# Mutating a nanobody against ribosomal protein bS16

The target was small ribosomal subunit protein bS16 from Planctomycetota.

Target sequence: MVKLRFQRHGRTHRPFYRLVAVDARFKRNGKYLERLGWFNPTPGPGEQDVELNGERIKYWLGVGAQPSDTVRDLLAKHDLLTPKLAKAREMDRKMANVRREKKEAAAAAAAAAAPASDDE

Starting nanobody, numbered sequentially along the chain: QVQLQESGGGSVQAGGSLKLSCAASGRISDNYALGWFRQAPGQDREFVATIGWDGLPFYADSVKGRFTISRDNAKNTGYLQMNSLKPEDTAVYYCAAGWFDLGKLSYGESYWGQGTQVTVSS

Co-folded model of the target and the binder:
């Protein structure tokens, strides 16, 4: 099984992430099948913050590689998810909203069913 | 070293409003989410709100409908509009930036501000 994950690099307080394809069976840090790009969360003025090999990313996703949640979110921003993965991400966001709406509706129903005070 | 700094805290009467701001001392990629957390004396830091690169906000139940998170990526700044404030909202409010997962900062190093005091009196 192949996964797409970030590997943290860089110095303390200056993280730099490498996007890699890894074989989940190997489990060793630093070992990867292919380097797919990088992400710098705090670029200098005018510096590039991200670089992605779109063709190789689409290849790995096409053969069933599984992105981590943070990788999936980055790839969504850069329009690199397969239709299946994009739909899955949208469903996860929708289900999170449904859970919040159910909780709000239950609270409103409980408030409406609460015993009335005298004169009110 | 990129640092976050909160502003806009202070004292207000119950029912009042405050707007908090969060500014970064340097550039933070807009691929990161921004979040607000708070800590009352003797309690753990609790989640208040987050907003991702796509503008989708998530709120703690205790603040939903009263607080609004927003961001201005061009100014590298986040905001928390707090309306209908209650004494229970009294806390130190912290701004954060980092990866998030449906309302949590879930992976890697996060950047945190020093906090700003919000006091809501009865």
């Amino acid at each position: 099984m192949v996964k797409l994950r970030f590997q943290r690099h860089g110095r303390t307080h200056r993280p730099f992430y490498r996007l890699v394809a890894v074989d989940a069976r190997f489990k060793r840090n630093g070992k990867y099948l292919e380097r797919l790009g990088w992400f710098n969360p705090t670029p200098g003025p005018g510096e590039q913050d991200v670089e992605l090999n779109g063709e190789r990313i689409k290849y790995w996703l096409g053969v069933g590689a599984q992105p981590s949640d943070t990788v999936r979110d980055l790839l969504a921003k850069h329009d690199l998810l397969t239709p299946k993965l994009a739909k899955a991400r949208e469903m996860d966001r929708k289900m999170a909203n449904v859970r919040r709406e159910k909780k709000e509706a239950a609270a409103a129903a409980a408030a409406a069913a609460a015993p009335a005070s005298d004169d009110e | 070293q990129v640092q976050l700094q909160e502003s806009g805290g202070g004292s207000v009467q119950a029912g009042g409003s405050l707007k908090l701001s969060c500014a970064a001392s340097g550039r933070i990629s807009d691929n990161y989410a921004l979040g607000w957390f708070r800590q009352a004396p003797g309690q753990d830091r609790e989640f208040v709100a987050t907003i991702g690169w796509d503008g989708l906000p998530f709120y703690a139940d205790s603040v939903k409908g009263r607080f609004t998170i927003s961001r201005d990526n061009a100014k590298n700044t986040g905001y928390l509009q707090m309306n209908s404030l209650k004494p229970e909202d009294t806390a130190v409010y912290y701004c954060a930036a980092g990866w998030f997962d449906l309302g949590k900062l879930s992976y890697g190093e996060s950047y945190w501000g020093q906090g700003t005091q919000v006091t809501v009196s009865s």

Every structure and binding effect described here was predicted by a computer model, not measured.

## Candidate 1: D54->L

D54->L was strongly disfavored by the calculation. In the starting design, which served as the first baseline, D54 in the nanobody's CDR2 formed a salt bridge with target R93. Leucine cannot pair with that positive charge, which may explain the result, although the mutant could not be placed reliably enough to inspect its contacts.

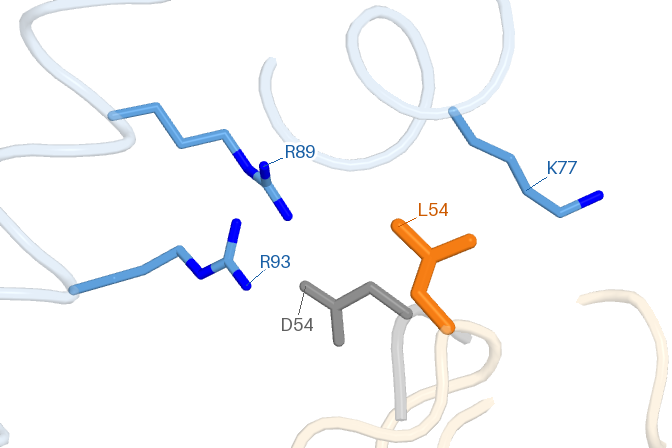
D54->L laid onto the baseline pose, with the old side chain in gray, the new one in orange and target K77, R89 and R93 in blue. These views use one predicted model apiece and draw its polar contacts as dashes; the description keeps to bonds found in a majority of the models.

## Candidate 2: F58->Q

With F58->Q, the nanobody was predicted to bind more weakly. The CDR2 phenylalanine had rested against target A96, whereas glutamine hydrogen-bonded to target N97. In CDR1, N31 also lost its hydrogen bonds to target D49 and H78. The new polar contact apparently did not make up for what was given up, and F58 stayed.

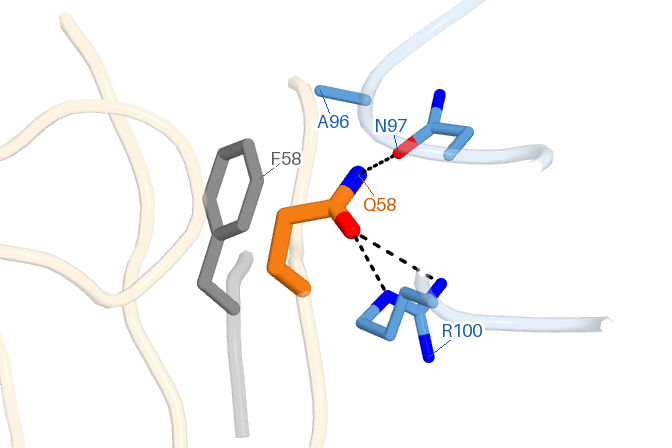
F58->Q beside target A96, N97 and R100.

## Candidate 3: L102->M

L102->M was computed to be favorable and became the baseline. Both side chains at this CDR3 position lay against target A96, so the contacts alone did not explain the gain. Methionine is unbranched and flexible, and it may have settled more easily onto the target helix.

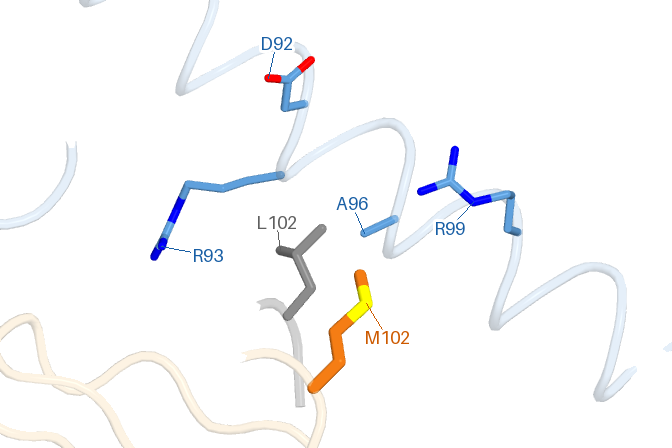
L102->M with target D92, R93, A96 and R99.

## Candidate 4: R27->S + F58->M

The calculation heavily disfavored R27->S + F58->M. In CDR1, R27 had lain against target P43 and hydrogen-bonded to the backbone of target G44 and E47. Serine kept the proline contact but lost those bonds, probably for lack of reach, and the nanobody's N31 again lost its hydrogen bonds.

Neither F58 in this baseline nor its methionine replacement touched the target consistently. That made the arginine a natural suspect, but position 58 had already proved sensitive, so either mutation could have contributed.

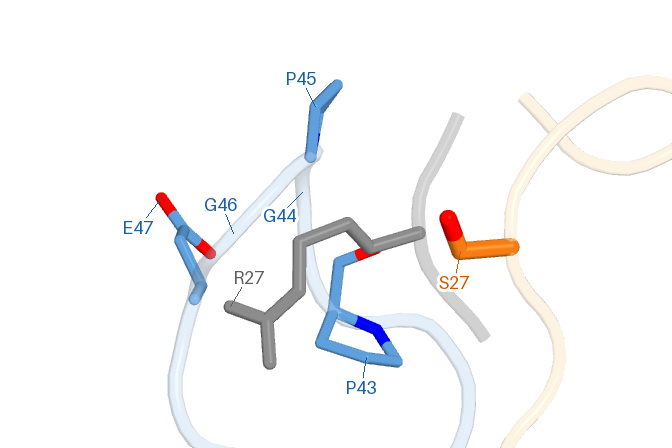
R27->S next to the target loop from P43 to E47.

## Candidate 5: G108->W + E109->Y

G108->W + E109->Y, both in CDR3, was predicted to bind much more weakly. G108 had only grazed target Y17, while E109 had formed a salt bridge with target R8, leaned on P15 and hydrogen-bonded through its backbone to Y17.

Neither new aromatic found a lasting partner, and the neighboring Y107 lost contact with target F6, Y17 and T70. Two bulky additions may have pushed this stretch of the loop off the target. The baseline was unchanged.

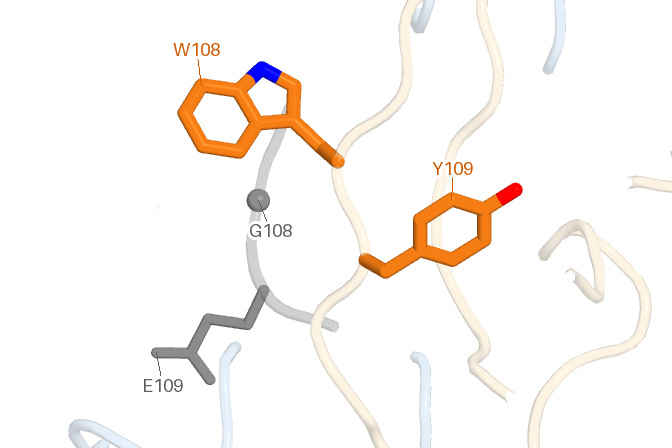
G108->W + E109->Y, with the old nanobody laid onto the new pose.

## Candidate 6: N31->F + G108->L

N31->F + G108->L was favored by the calculation, and both mutations were carried forward. In CDR1, F31 gave up the asparagine's hydrogen bonds to target D49 and H78, but kept the contacts with F39, L74 and K77 and added D73. In CDR3, L108 nestled against target F6 and Y17, where glycine had offered no side chain.

The nanobody's W99 moved off target F6, Y17 and F39, coming to lie against D69 and hydrogen-bond to D73. Better coverage of the target's nonpolar side chains was a plausible source of the gain, though the credit could not be divided between the mutations.

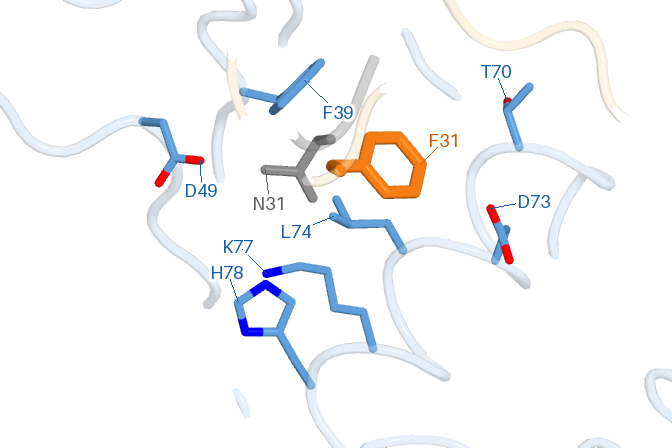
N31->F among target F39, D49, T70, D73, L74, K77 and H78.

## Candidate 7: D30->Q + Y111->R

D30->Q + Y111->R was computed to be highly unfavorable. D30 in CDR1 had sat near the like charge of target D49, but had also formed a salt bridge with target K77. Glutamine would remove the attraction along with the repulsion. In CDR3, arginine replaced a ring that had rested on target T42. With no dependable model of the complex, the cause remained unresolved.

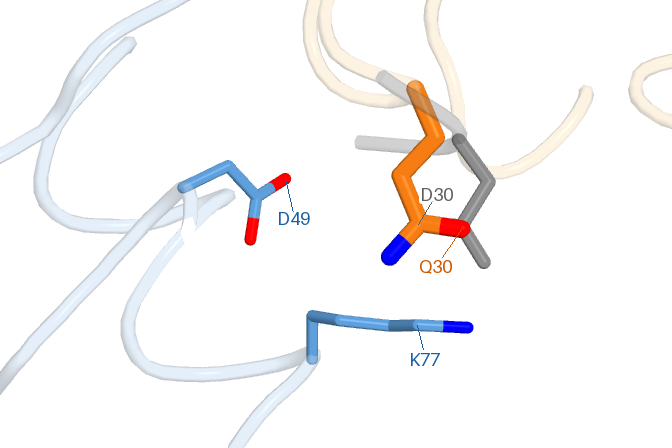
D30->Q near target D49 and K77.

## Candidate 8: M102->D + L108->I

Predicted binding was essentially unchanged by M102->D + L108->I, so the baseline was kept. M102 in CDR3 had by now spread across target A96, N97 and R100. Aspartate touched only R100, but formed a salt bridge with it. I108 retained leucine's contacts with target F6 and Y17 and also reached T70. Either both mutations were tolerated or their effects canceled.

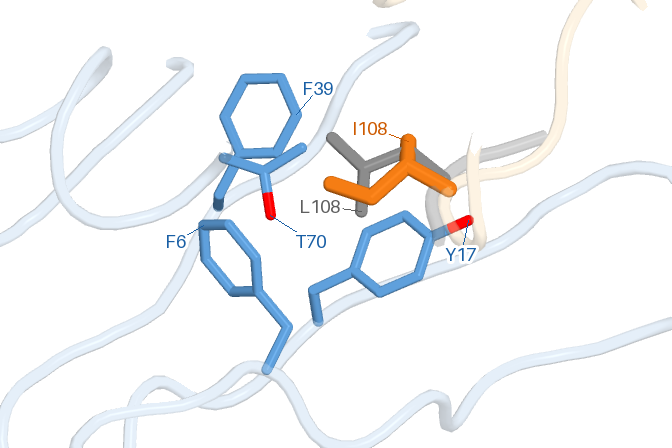
L108->I with target F6, Y17, F39 and T70.

## Candidate 9: Y32->D + Y107->E

Y32->D + Y107->E was predicted to weaken binding severely. Y32 in CDR1 had lain against target F39 and P41, while Y107 in CDR3 now only brushed target Y17. The mutant had no trustworthy docked structure. A carboxylate is a poor match for phenylalanine and proline, making position 32 a likely contributor, but Y107 may also have supported the shape of its own loop.

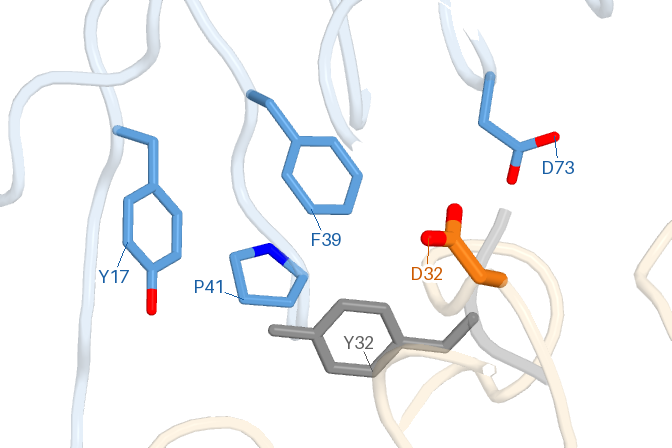
Y32->D laid onto the baseline pose, with target Y17, F39, P41 and D73.

## Candidate 10: D30->L + L108->F

The calculation came out strongly against D30->L + L108->F. Leucine in CDR1 could not keep the salt bridge to target K77, and phenylalanine in CDR3 may have been too bulky for the space beside target F6 and Y17. The model could not settle on a placement to test either idea. Both replacements of D30 had now fared badly, though each came with a second mutation.

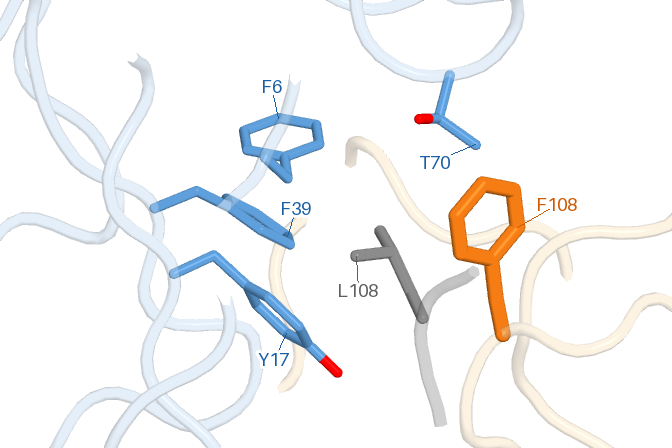
L108->F laid onto the baseline pose, with target F6, Y17, F39 and T70.

## Candidate 11: F31->Y + Y32->M

F31->Y + Y32->M, in CDR1, was predicted to bind far more weakly. Y31 hydrogen-bonded to target H78 and reached D49 and V50, but lost contact with D73. M32 touched target F39 and P41, as tyrosine had.

The nanobody also shifted, gaining salt bridges from R27 to target D49 and from D54 to target R89. However, its W99 lost the hydrogen bond to target D73, and its D101 approached that same negative charge. The new contacts seemed to belong to a poorer overall fit.

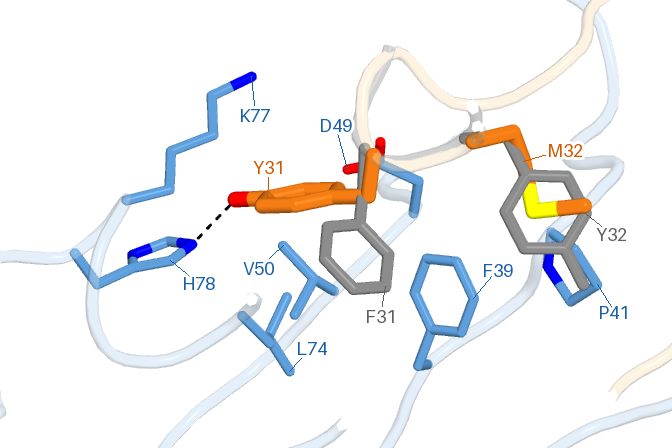
F31->Y + Y32->M with target F39, P41, D49, V50, L74, K77 and H78.

## Candidate 12: E109->I

E109->I was computed to be roughly neutral and was not adopted. Isoleucine lost this CDR3 position's salt bridge to target R8 and its contacts with P15 and Y17. As the nanobody repositioned, F31 gained contact with target T70, W99 lay against target D73, and M102 moved from target A96 toward R93.

These adjustments may have compensated. The salt bridge was evidently dispensable here, so its loss alone was unlikely to explain candidate 5.

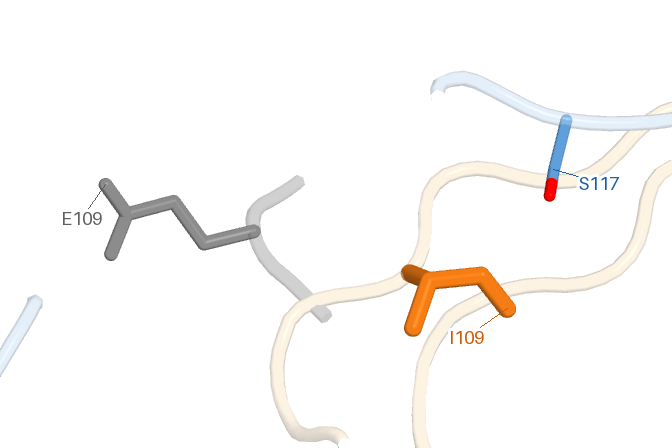
E109->I, with the old nanobody laid onto the new pose and target S117 drawn.

## Candidate 13: D101->S

D101->S was sharply disfavored by the calculation, and no reliable complex emerged. D101 in CDR3 had made no persistent contact with the target in the baseline, so the interface did not explain the loss. The aspartate may have helped to hold the loop in shape.

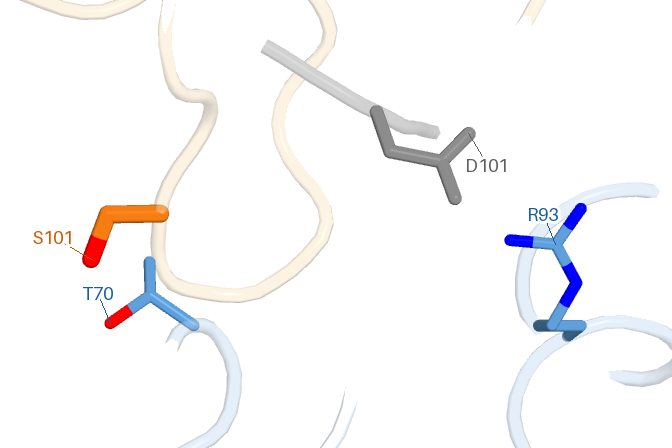
D101->S laid onto the baseline pose, near target T70 and R93.

## Candidate 14: M102->Y + Y111->F

With M102->Y + Y111->F, both in CDR3, the nanobody was predicted to bind more tightly, and this became the baseline. Y102 kept methionine's contacts with target A96 and R100, gave up N97 and added a hydrogen bond to R100. F111 stayed on target T42 and also reached P15, while the nanobody's W99 gained contact with target D73.

Tyrosine offers both a flat face and a polar tip to an arginine, and phenylalanine suits a nonpolar proline. Either or both could have helped.

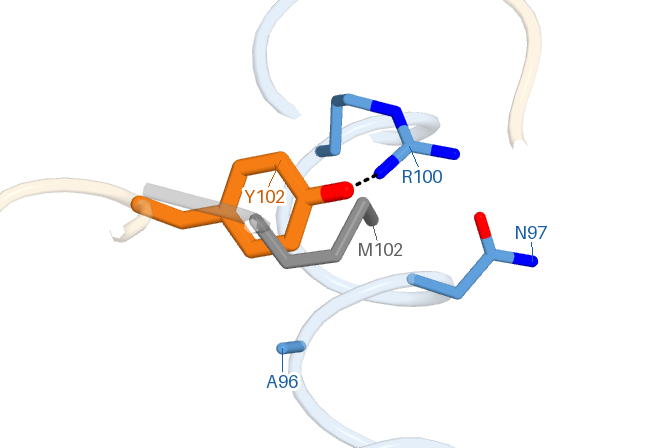
M102->Y beside target A96, N97 and R100.

## Candidate 15: Y102->W

Y102->W was computed to be unfavorable, so tyrosine stayed. Tryptophan lay against target R93 instead of A96 and R100, and the hydrogen bond to R100 disappeared. The nanobody shifted, with D54 gaining a salt bridge to target R89 and W99 leaving target D69 and D73 for F6. The larger ring system may not have fitted where tyrosine had.

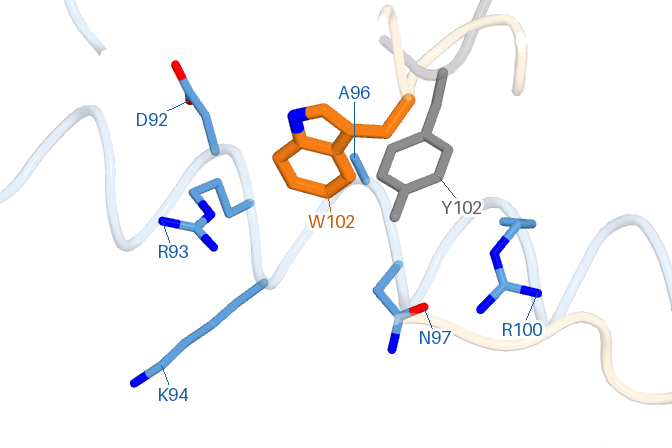
Y102->W with target D92, R93, K94, A96, N97 and R100.

## Candidate 16: W53->E

Much weaker binding was predicted for W53->E. The CDR2 tryptophan had covered target A76 and K77 and hydrogen-bonded to D73. Glutamate held no stable contact, the nanobody moved, and its D30 lost the salt bridge to target K77. Glutamate lacks both the broad surface and the hydrogen-bond donor of tryptophan, and it was probably repelled by target D73.

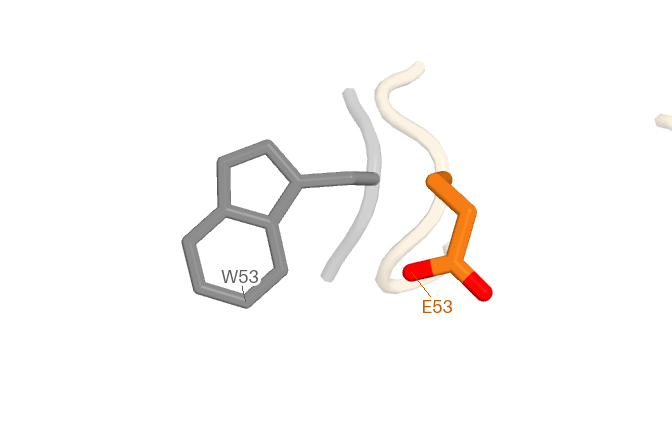
W53->E, with the old nanobody laid onto the new pose.

## Candidate 17: F31->L + L56->V

F31->L + L56->V was computed to be very unfavorable and was discarded. In CDR1, leucine still touched target F39 and L74 and added V50, but lost D73 and K77. In CDR2, valine lost the marginal contact that L56 had made with target R93. The nanobody's D30 also lost its salt bridge to target K77, and its D101 drew near target D73. The contacts pointed toward the missing ring at position 31, although that mutation was not tested alone.

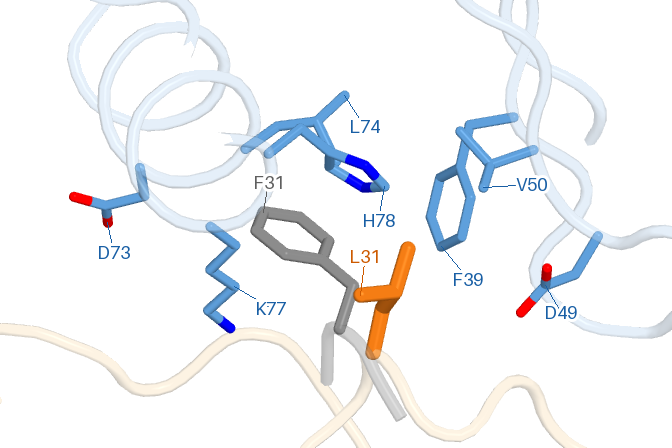
F31->L among target F39, D49, V50, D73, L74, K77 and H78.

## What the predictions favor against bS16

Candidate 14 was the best design overall and was predicted to bind far more tightly than the start. It differed from the start by N31->F + L102->Y + G108->L + Y111->F.

Final sequence: QVQLQESGGGSVQAGGSLKLSCAASGRISDFYALGWFRQAPGQDREFVATIGWDGLPFYADSVKGRFTISRDNAKNTGYLQMNSLKPEDTAVYYCAAGWFDYGKLSYLESFWGQGTQVTVSS

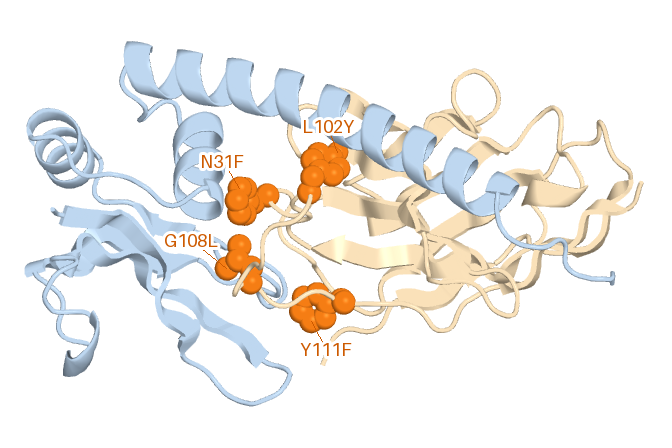
The whole final complex, with the target in pale blue, the nanobody in pale orange and the side chains that differ from the start as orange spheres.

The predictions favored nonpolar coverage of the target's exposed rings and neighboring helix. In the best design, the nanobody's F31 and Y32 shared target F39, a medium-sized aliphatic side chain at 108 lay on target F6 and Y17, and F111 met target P15 and T42. Much of the support for these choices came from paired mutations.

They also favored rings that can hydrogen-bond, with W53 and W99 at target D73 and Y102 at target R100. Around these, the preferred designs kept aspartates at 30 and 54 facing target K77 and R93, and a long donor, R27, reaching the backbone of target G44 and E47. F58 and D101 were worth keeping despite their sparse contacts, whereas E109 was replaceable by isoleucine.

The calculation disfavored an acid at nanobody position 53, leucine at 54 and tryptophan at 102. More tentatively, it argued against an acid at 32, tyrosine or leucine in place of F31, and aromatics at 108. A new hydrogen bond or salt bridge was no guarantee of tighter predicted binding when contacts elsewhere were lost.